Antibody edits against the decarboxylase UlaD

The target is 3-keto-L-gulonate-6-phosphate decarboxylase (UlaD) from Enterobacterales, possibly only one domain of it. The site spans helices, strands and loops, mixing hydrophobic side chains with charged ones.

Target sequence: MLQVALDNQTMSDAYATTRLIADEVDIIEVGTILCVGEGVRAVRDLKALYPDKIVLADAKIADAGKILSRMCFEANADWVTVICCADINTAKGALEVAKEFGGDLQLN

Starting antibody Fv: VH: QVQLQQPGSELVRPGASVKLSCKASGYTFTGRELHWVKQRPGQGLEWIGNIFPGLDVINYNEKFKRKATLTVDTSSNTAYMELSSLTSEDSAVYFCTVTIPRYWGQGTSVTVSS VL: DVVMTQTPLSLPVSLGDQASISCRSSQSISSSNGNSYLHWYLQKPGQSPKLLIYKASNRFSGVPDRFSGSGSGTDFTLKISRVEAEDLGVYFCSQYLHSPPTFGGGTKLEIK

Computed backbone of the complex, before any changes:
Amino acid sequence: MLQVALDNQTMSDAYATTRLIADEVDIIEVGTILCVGEGVRAVRDLKALYPDKIVLADAKIADAGKILSRMCFEANADWVTVICCADINTAKGALEVAKEFGGDLQLN
Amino acid sequence: QVQLQQPGSELVRPGASVKLSCKASGYTFTGRELHWVKQRPGQGLEWIGNIFPGLDVINYNEKFKRKATLTVDTSSNTAYMELSSLTSEDSAVYFCTVTIPRYWGQGTSVTVSS
Amino acid sequence: DVVMTQTPLSLPVSLGDQASISCRSSQSISSSNGNSYLHWYLQKPGQSPKLLIYKASNRFSGVPDRFSGSGSGTDFTLKISRVEAEDLGVYFCSQYLHSPPTFGGGTKLEIK
């Protein structure tokens, strides 16, 4: 199973990259830079374009775990990341939200 | 690639315990939930519980709460499930899975026989 | 527990036929984002289950486009447009929204 990380600043650059390699990857990671640059629309739009792919929101959540993870899962992320050094309650909060949406949490 | 390695079979006596292993590779073991599923012939699939190794969060199906104990060894990337007080009803194939429900181990066939 | 009821239990087909398998949940398995957390698996003899469809309608990577999933709320369907020999086996639906996660009883797709 192969994963691509889209560390682009804009959707147009992300689309350009994804179009070239989509057929060869199983997981599309919306990188942290793209999440900051385009917001959760990046997650929503890539999942809509590639509904058969796993879309990982690499938000690197460090705080506000419930709120930030909910924003990603409401945008149809399959997976969301929390940084490994975040407060354990931030990570547990994000995990609770992931369960509500049938999604997964990844600690990085 | 994600891999979950399980021993093929275990033969155990009634009343004993068995500790099943699931060795993970190809992903960050501490960063994702790992689940256990029971399959008996003709009974289908039953979820036993899960563990999030990096958060030490464990959830059990109430049906298995007194039967199964989930642990991990993060130094060896191995999840364990101990089944206690074995009876013939525990004879089954037990799977570990990760990133529900996408990757499955090959399963361990447990036979409880006198 | 959310009960997942599959029909039929056995589905005899000829190669090339369309096949349709139903899964009904005892309560809604949709979340607030509108997704239905219904997954389909195929298990061949001696093998572990393999994911076919997740979130009701999304084909997993490498799954042929002759497989399609549909439905929402409590009623879901898996369709195979042209059954091939490699499609034979037992199909399971599952839900992972409500604890505990639960599975349907299975549908055996077999040759007439």
């Amino acid at each position: 199973m192969l994963q691509v990380a889209l560390d682009n600043q804009t959707m147009s650059d992300a689309y350009a990259t994804t179009r070239l390699i989509a057929d060869e990857v199983d997981i599309i990671e919306v990188g942290t830079i793209l999440c900051v640059g385009e917001g959760v629309r990046a997650v929503r739009d890539l999942k809509a374009l590639y509904p058969d792919k796993i879309v990982l929101a690499d938000a690197k959540i460090a705080d506000a775990g419930k709120i930030l993870s909910r924003m990603c899962f409401e945008a149809n992320a399959d997976w969301v990341t929390v940084i490994c050094c975040a407060d354990i309650n931030t990570a547990k909060g994000a995990l609770e939200v992931a369960k509500e949406f049938g999604g997964d949490l990844q600690l990085n | 690639q994600v891999q979950l390695q399980q021993p093929g079979s275990e033969l155990v006596r009634p009343g004993a315990s068995v500790k099943l292993s699931c060795k993970a590779s190809g992903y960050t073991f501490t960063g994702r939930e790992l689940h256990w599923v029971k399959q008996r012939p003709g009974q289908g699939l039953e979820w036993i519980g899960n563990i999030f190794p990096g958060l030490d969060v464990i959830n059990y199906n109430e049906k298995f709460k007194r039967k199964a104990t989930l642990t991990v060894d993060t130094s060896s990337n191995t999840a364990y499930m101990e089944l206690s007080s074995l009876t013939s009803e525990d004879s089954a194939v037990y799977f570990c899975t990760v990133t529900i429900p996408r990757y499955w181990g090959q399963g361990t066939s447990v036979t409880v026989s006198s | 527990d959310v009960v997942m009821t599959q029909t039929p239990l056995s589905l005899p087909v000829s190669l090339g036929d369309q096949a349709s398998i139903s899964c009904r949940s005892s309560q809604s398995i949709s979340s607030s984002n509108g997704n239905s957390y219904l997954h389909w698996y195929l298990q061949k003899p001696g093998q572990s289950p393999k994911l076919l469809i997740y979130k009701a309608s999304n084909r997993f990577s490498g799954v042929p486009d002759r497989f399609s999933g549909s439905g929402s709320g409590t009623d879901f369907t898996l369709k195979i447009s042209r059954v091939e020999a490699e499609d034979l086996g037992v199909y399971f639906c599952s839900q992972y929204l409500h604890s505990p996660p639960t599975f349907g009883g299975g549908t055996k797709l077999e040759i007439k």

Residues are numbered sequentially along each chain. All structures and changes in binding come from computation, not experiment. The starting antibody is the current lead until a variant replaces it.

Round 1. What follows from tryptophan in place of heavy-chain Arg102, with light-chain tyrosine, isoleucine and glutamate in place of Ser31, Tyr54 and Arg59?

Prediction: Predicted affinity holds about level, and the current lead stays. Trp102 loses arginine's packing on target Ile54, and light-chain Ile54 loses tyrosine's hydrogen bond to the target Lys53 backbone. Tyr31 may compensate by hydrogen bonding to target Glu100 and resting against Phe101.

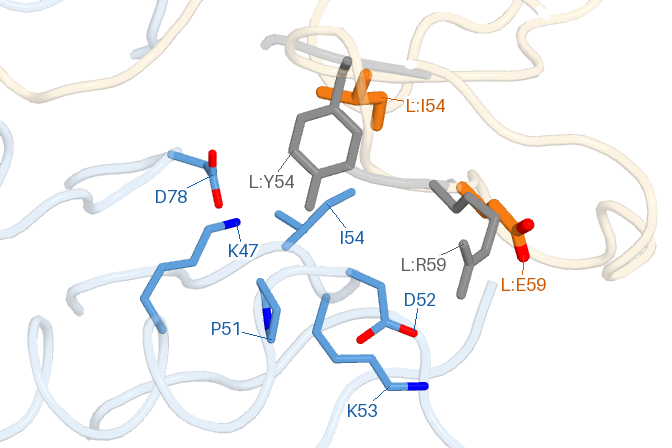
Light-chain Ile54 and Glu59 (orange) replace tyrosine and arginine (gray) near target Asp52 and Lys53 (blue). In every panel, a dashed line is a polar contact in that particular model; some don't hold up in repeat predictions, and the text doesn't count them.

Round 2. What does tyrosine in place of light-chain Phe60 do?

Prediction: Predicted affinity is essentially unchanged, so the edit is dropped. The ring now only grazes target Met1, and light-chain hydrogen bonds to target Asn76 and Lys53 disappear, without evident cost.

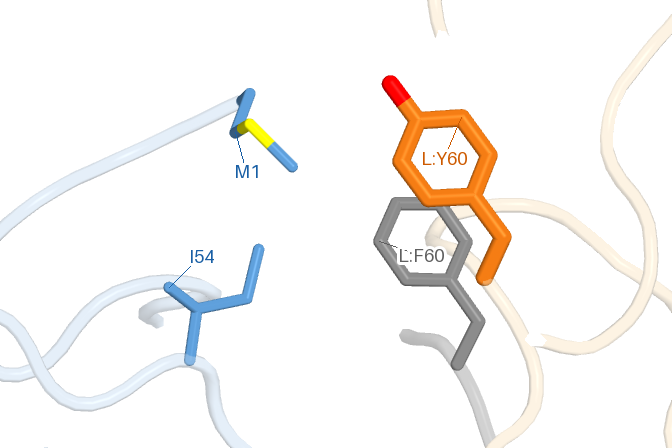
Tyrosine replaces light-chain Phe60 near target Met1 and Ile54.

Round 3. How about tyrosine in place of heavy-chain Arg32, with light-chain threonine and glutamine in place of Ser32 and Asn33?

Prediction: Predicted affinity decreases, and the edits are discarded. Tyr32 keeps the hydrogen bond to target Gln106 but leaves Trp79, while Gln33 shifts from target Phe101 to Glu74. Lost contact with these aromatic rings may explain the decline.

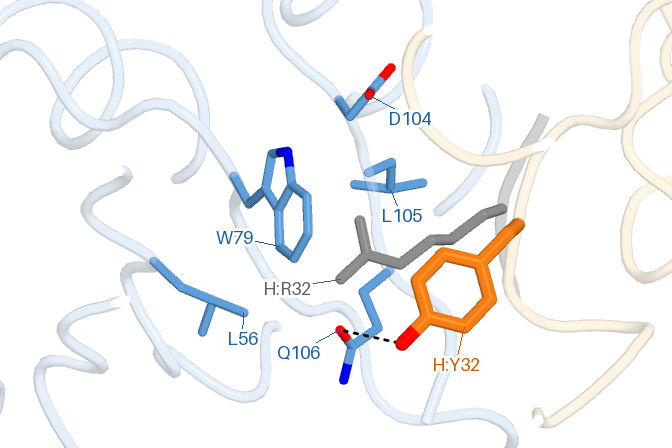
Tyrosine replaces heavy-chain Arg32 near target Trp79 and Gln106.

Round 4. What comes of aspartate in place of light-chain Asn58?

Prediction: The edit decreases predicted affinity and is not kept. Asparagine brushes target Pro51 and Asp52, whereas aspartate brushes Lys47 and Pro51. Repulsion between the new negative charge and Asp52 is a plausible cause.

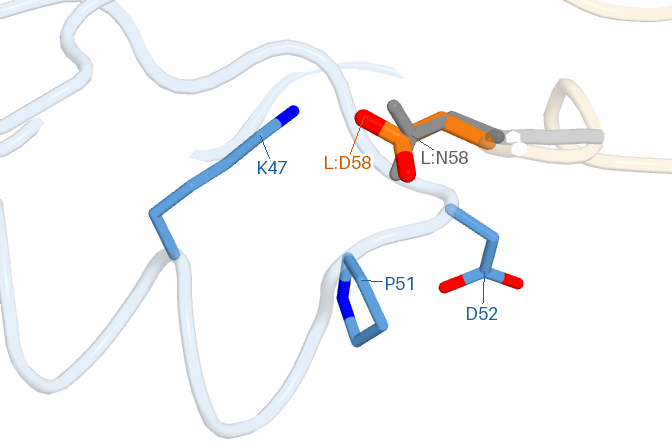
Aspartate replaces light-chain Asn58 near target Lys47, Pro51 and Asp52.

Round 5. What about threonine in place of heavy-chain Leu55, with light-chain alanine and lysine in place of Ser31 and Arg59?

Prediction: Predicted affinity decreases sharply, so the current lead stands. Leu55 lies against target Ala91 and Leu107, a hydrophobic patch that may suit small, polar threonine poorly. The variant cannot be placed reliably, so its contacts are unknown.

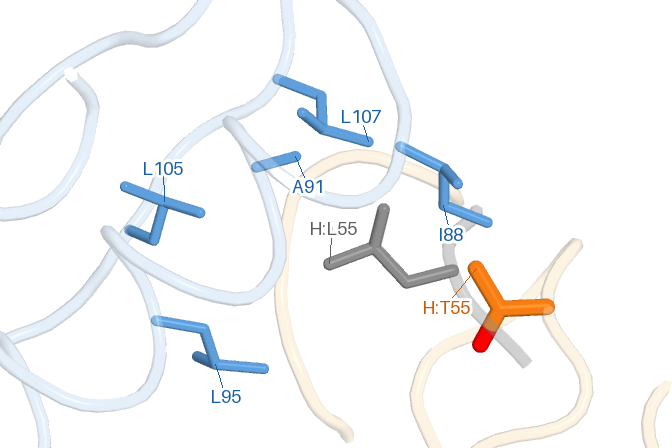
Threonine replaces heavy-chain Leu55, overlaid on the earlier pose near target Ala91 and Leu107.

Round 6. What happens with valine in place of both heavy-chain Gly31 and Leu55, and leucine in place of light-chain Asn33?

Prediction: A large decrease in predicted affinity rules these out. No dependable binding geometry emerges. Valine might strain the backbone where Gly31 hydrogen bonds to target Leu107, or fall short of the patch Leu55 covers, but Leu33 could also contribute.

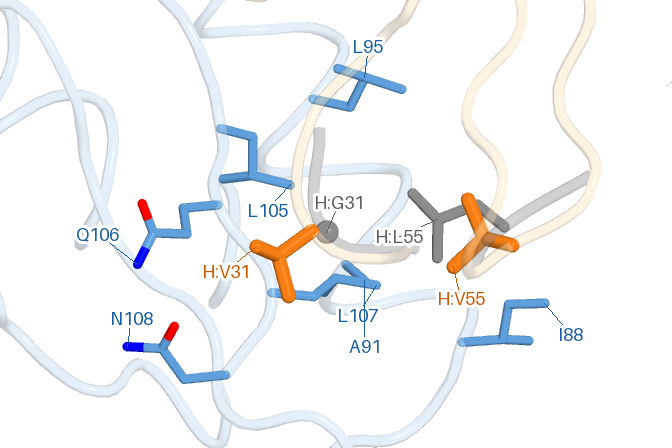
Valines replace heavy-chain Gly31 and Leu55, overlaid on the earlier pose near target Ala91 and Leu107.

Round 7. How does glutamine in place of light-chain Tyr37 fare?

Prediction: Predicted affinity increases greatly, and this becomes the current lead. Glutamine retains the hydrogen bond to the target Phe101 backbone and the contact with Gly102, but sheds the packing against Phe101. Heavy-chain Glu33 also gains contact with target Leu95. Removing the bulky ring may let the antibody settle more comfortably.

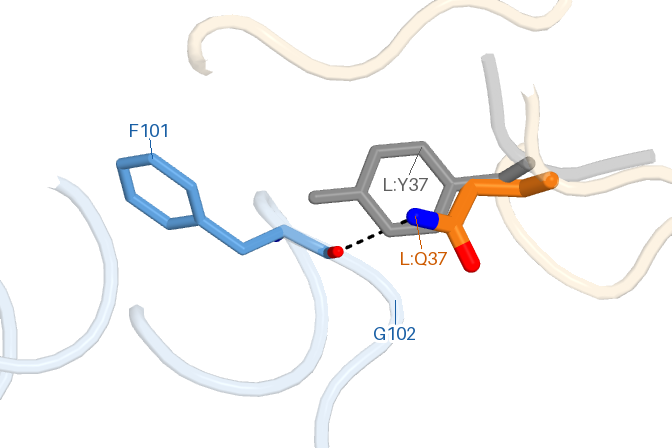
Glutamine replaces light-chain Tyr37 near target Phe101 and Gly102.

Round 8. What does alanine in place of light-chain Ser31 do?

Prediction: Predicted affinity hardly moves, and serine stays. Both side chains rest against target Phe101, suggesting the hydroxyl is dispensable. Heavy-chain Arg102 loses contact with target Met1 and Trp79 at no apparent cost.

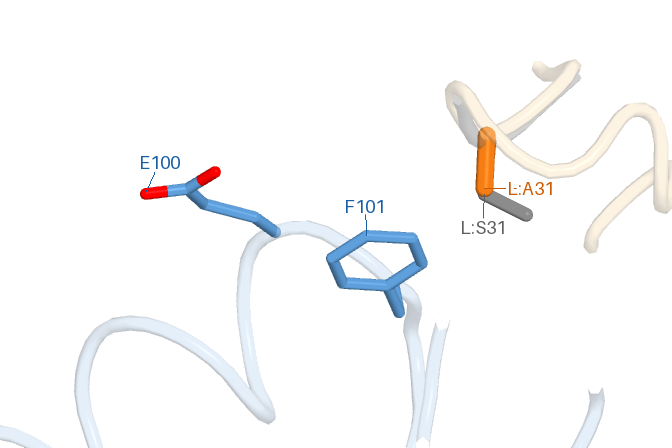
Alanine replaces light-chain Ser31 near target Glu100 and Phe101.

Round 9. What follows from heavy-chain tyrosine and phenylalanine in place of Thr30 and Gly31, with light-chain arginine and leucine in place of Ser57 and Asn58?

Prediction: Predicted affinity decreases steeply, and none is retained. Phe31 keeps the backbone hydrogen bond to target Leu107 and adds packing against Cys84, Leu107 and Asn108. However, both light-chain positions leave target Asp52, and heavy-chain contacts with target Trp79, Leu95 and Met1 are lost. Added bulk may disturb the wider fit.

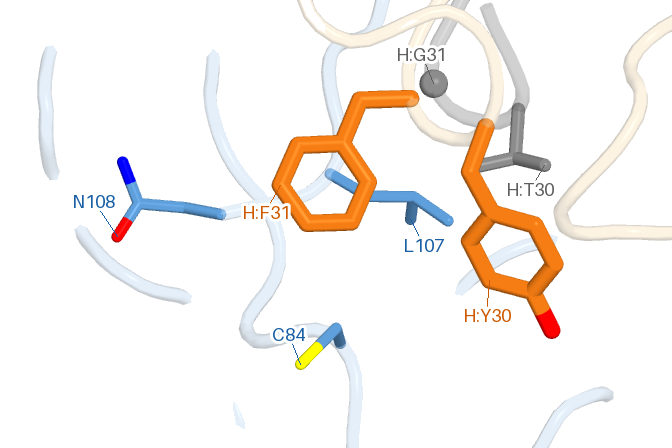
Tyrosine and phenylalanine replace heavy-chain Thr30 and Gly31 near target Cys84, Leu107 and Asn108.

Round 10. What about tyrosine in place of light-chain Asn33?

Prediction: This single edit greatly decreases predicted affinity and is dropped. In the current lead, Asn33 hydrogen bonds to target Asn76 and the Phe73 backbone. Tyrosine still touches target Phe101 but bonds to Glu74 instead, suggesting that the short amide fits a spacing the ring cannot match.

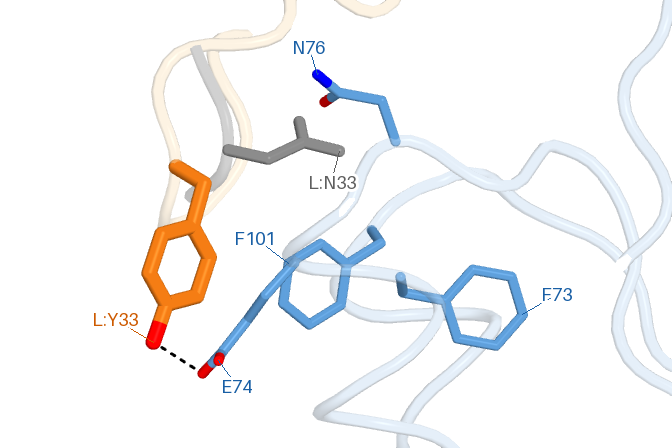
Tyrosine replaces light-chain Asn33 near target Phe73, Glu74, Asn76 and Phe101.

Round 11. What comes of serine in place of heavy-chain Gly54, with light-chain histidine and asparagine in place of Asn58 and Arg59?

Prediction: Predicted affinity remains similar, leaving the current lead in place. His58 adds hydrogen bonds to target Asp52 and the Pro51 backbone, while Ser54 and Asn59 remain peripheral. Heavy-chain Arg102 loses contact with target Trp79, but that loss was tolerated before, so the contacts leave the flat result unexplained.

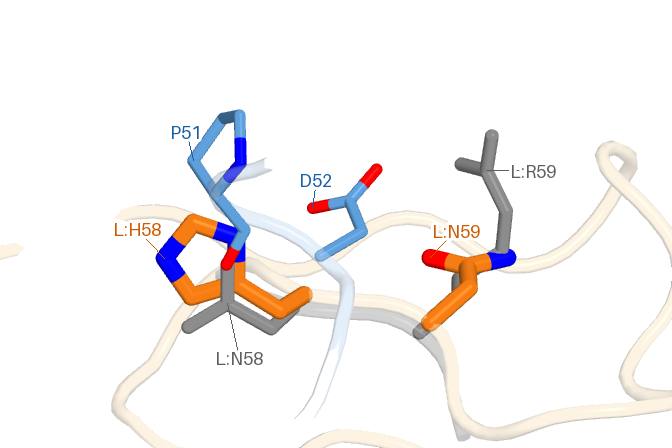
Histidine and asparagine replace light-chain Asn58 and Arg59 near target Pro51 and Asp52.

Round 12. How does tyrosine in place of light-chain Phe60 fare with light-chain Gln37 present?

Prediction: Again predicted affinity is steady, and the edit is set aside. This time either ring lies against target Met1, so the added hydroxyl seems to offer little.

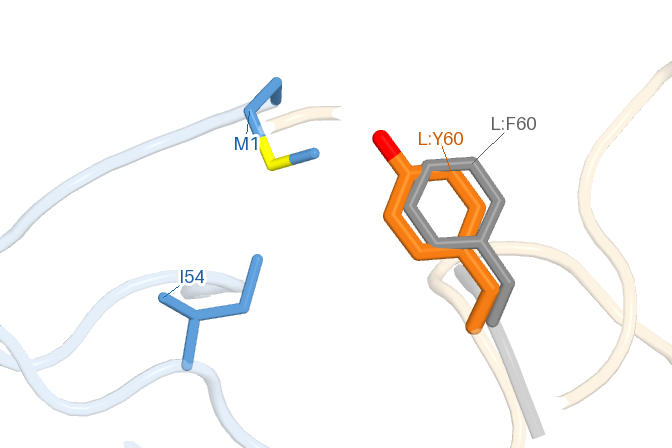
Tyrosine replaces light-chain Phe60 beside target Met1 and Ile54.

Round 13. What happens with glutamine in place of heavy-chain Ile100, and light-chain glycine and valine in place of Ser32 and Gln37?

Prediction: Predicted affinity increases, and all three enter the current lead. Where isoleucine only grazes target Asp104, Gln100 packs against both it and Trp79. Val37 still meets target Gly102 but loses the Phe101 backbone hydrogen bond, Gly32 loosens from Phe101, and heavy-chain Arg32 loses its bond to target Gln106. The new packing may outweigh these losses, though no edit is isolated.

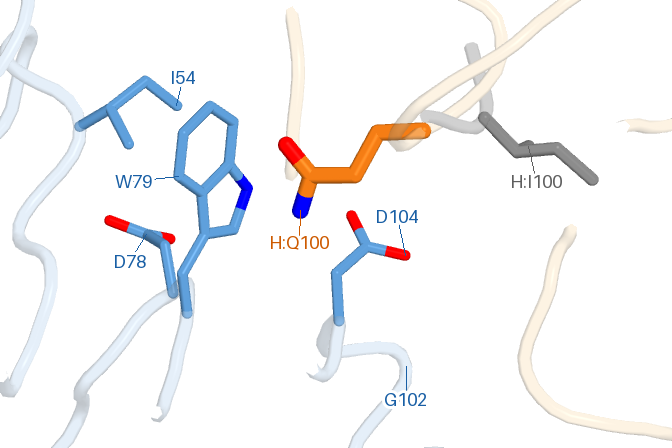
Glutamine replaces heavy-chain Ile100 near target Trp79 and Asp104.

Round 14. How about heavy-chain lysine, proline, phenylalanine and tyrosine in place of Arg32, Phe52, Leu55 and Asn59?

Prediction: The set brings a large decrease in predicted affinity and is discarded. The variant's position on the target is uncertain. Proline removes the ring covering target Leu95, Leu105 and Leu107 and may distort the antibody loop, while Phe55 might crowd the same patch.

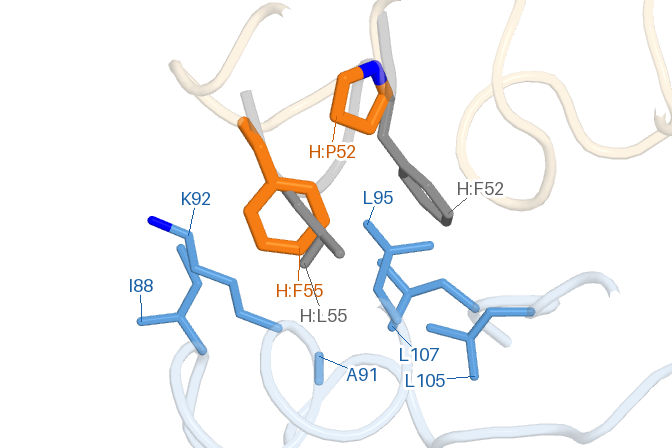
Proline and phenylalanine replace heavy-chain Phe52 and Leu55, overlaid on the earlier pose near target Leu95, Leu105 and Leu107.

Round 15. What follows from isoleucine in place of heavy-chain Leu55, with light-chain alanine, tyrosine and arginine in place of Ser31, Phe60 and Tyr96?

Prediction: An increase in predicted affinity makes this the current lead. Ile55 keeps target Ala91 and Leu107 and also reaches Ile88, Lys92 and Leu95. Whereas Tyr96 only brushes target Gly102, Arg96 hydrogen bonds to its backbone and forms a salt bridge with target Asp104, which also gains a hydrogen bond from heavy-chain Gln100. Ala31 and Tyr60 preserve existing contacts and were neutral alone, so Ile55, Arg96 or both probably supply the gain.

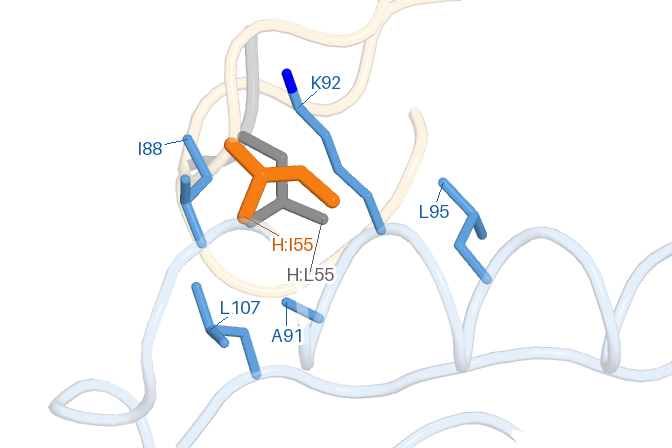
Isoleucine replaces heavy-chain Leu55 near target Ile88, Ala91, Lys92, Leu95 and Leu107.

The best design combines rounds 7, 13 and 15, with a confidently modelled interface and predicted affinity far above the start.

Final sequence: VH: QVQLQQPGSELVRPGASVKLSCKASGYTFTGRELHWVKQRPGQGLEWIGNIFPGIDVINYNEKFKRKATLTVDTSSNTAYMELSSLTSEDSAVYFCTVTQPRYWGQGTSVTVSS VL: DVVMTQTPLSLPVSLGDQASISCRSSQSISAGNGNSVLHWYLQKPGQSPKLLIYKASNRYSGVPDRFSGSGSGTDFTLKISRVEAEDLGVYFCSQRLHSPPTFGGGTKLEIK

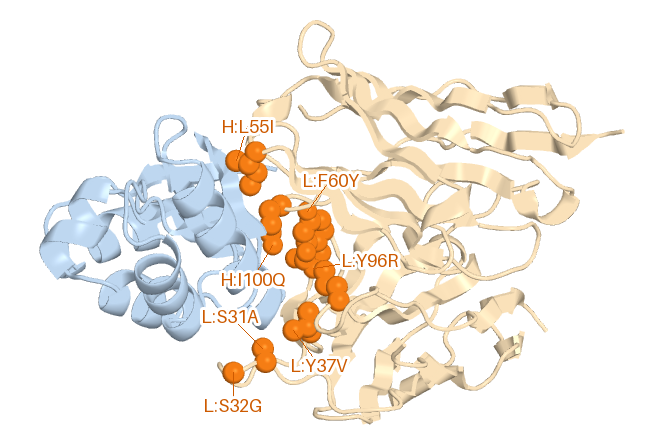
The final complex shows the target in pale blue, the antibody in pale orange and side chains differing from the start as orange spheres.

The predictions favor hydrophobic cover for the target patch around Ala91, Leu95 and Leu107, supplied by heavy-chain Phe52, Ile55 and Val57, with Gly31 bonding to the target backbone. Near target Asp104 they favor polar and positive partners, heavy-chain Gln100 and light-chain Arg96, though each arrives with other edits. Single edits give the clearest guidance: light-chain position 37 does better with something smaller than tyrosine beside target Gly102, and position 33 suits a short amide reaching target Phe73 and Asn76.

The predictions disfavor tyrosine at light-chain position 33 and aspartate at light-chain position 58, near target Asp52. Less certainly, since the edits come in groups, they argue against enlarging heavy-chain Gly31, putting proline at heavy-chain position 52, or using threonine, valine or phenylalanine at heavy-chain position 55.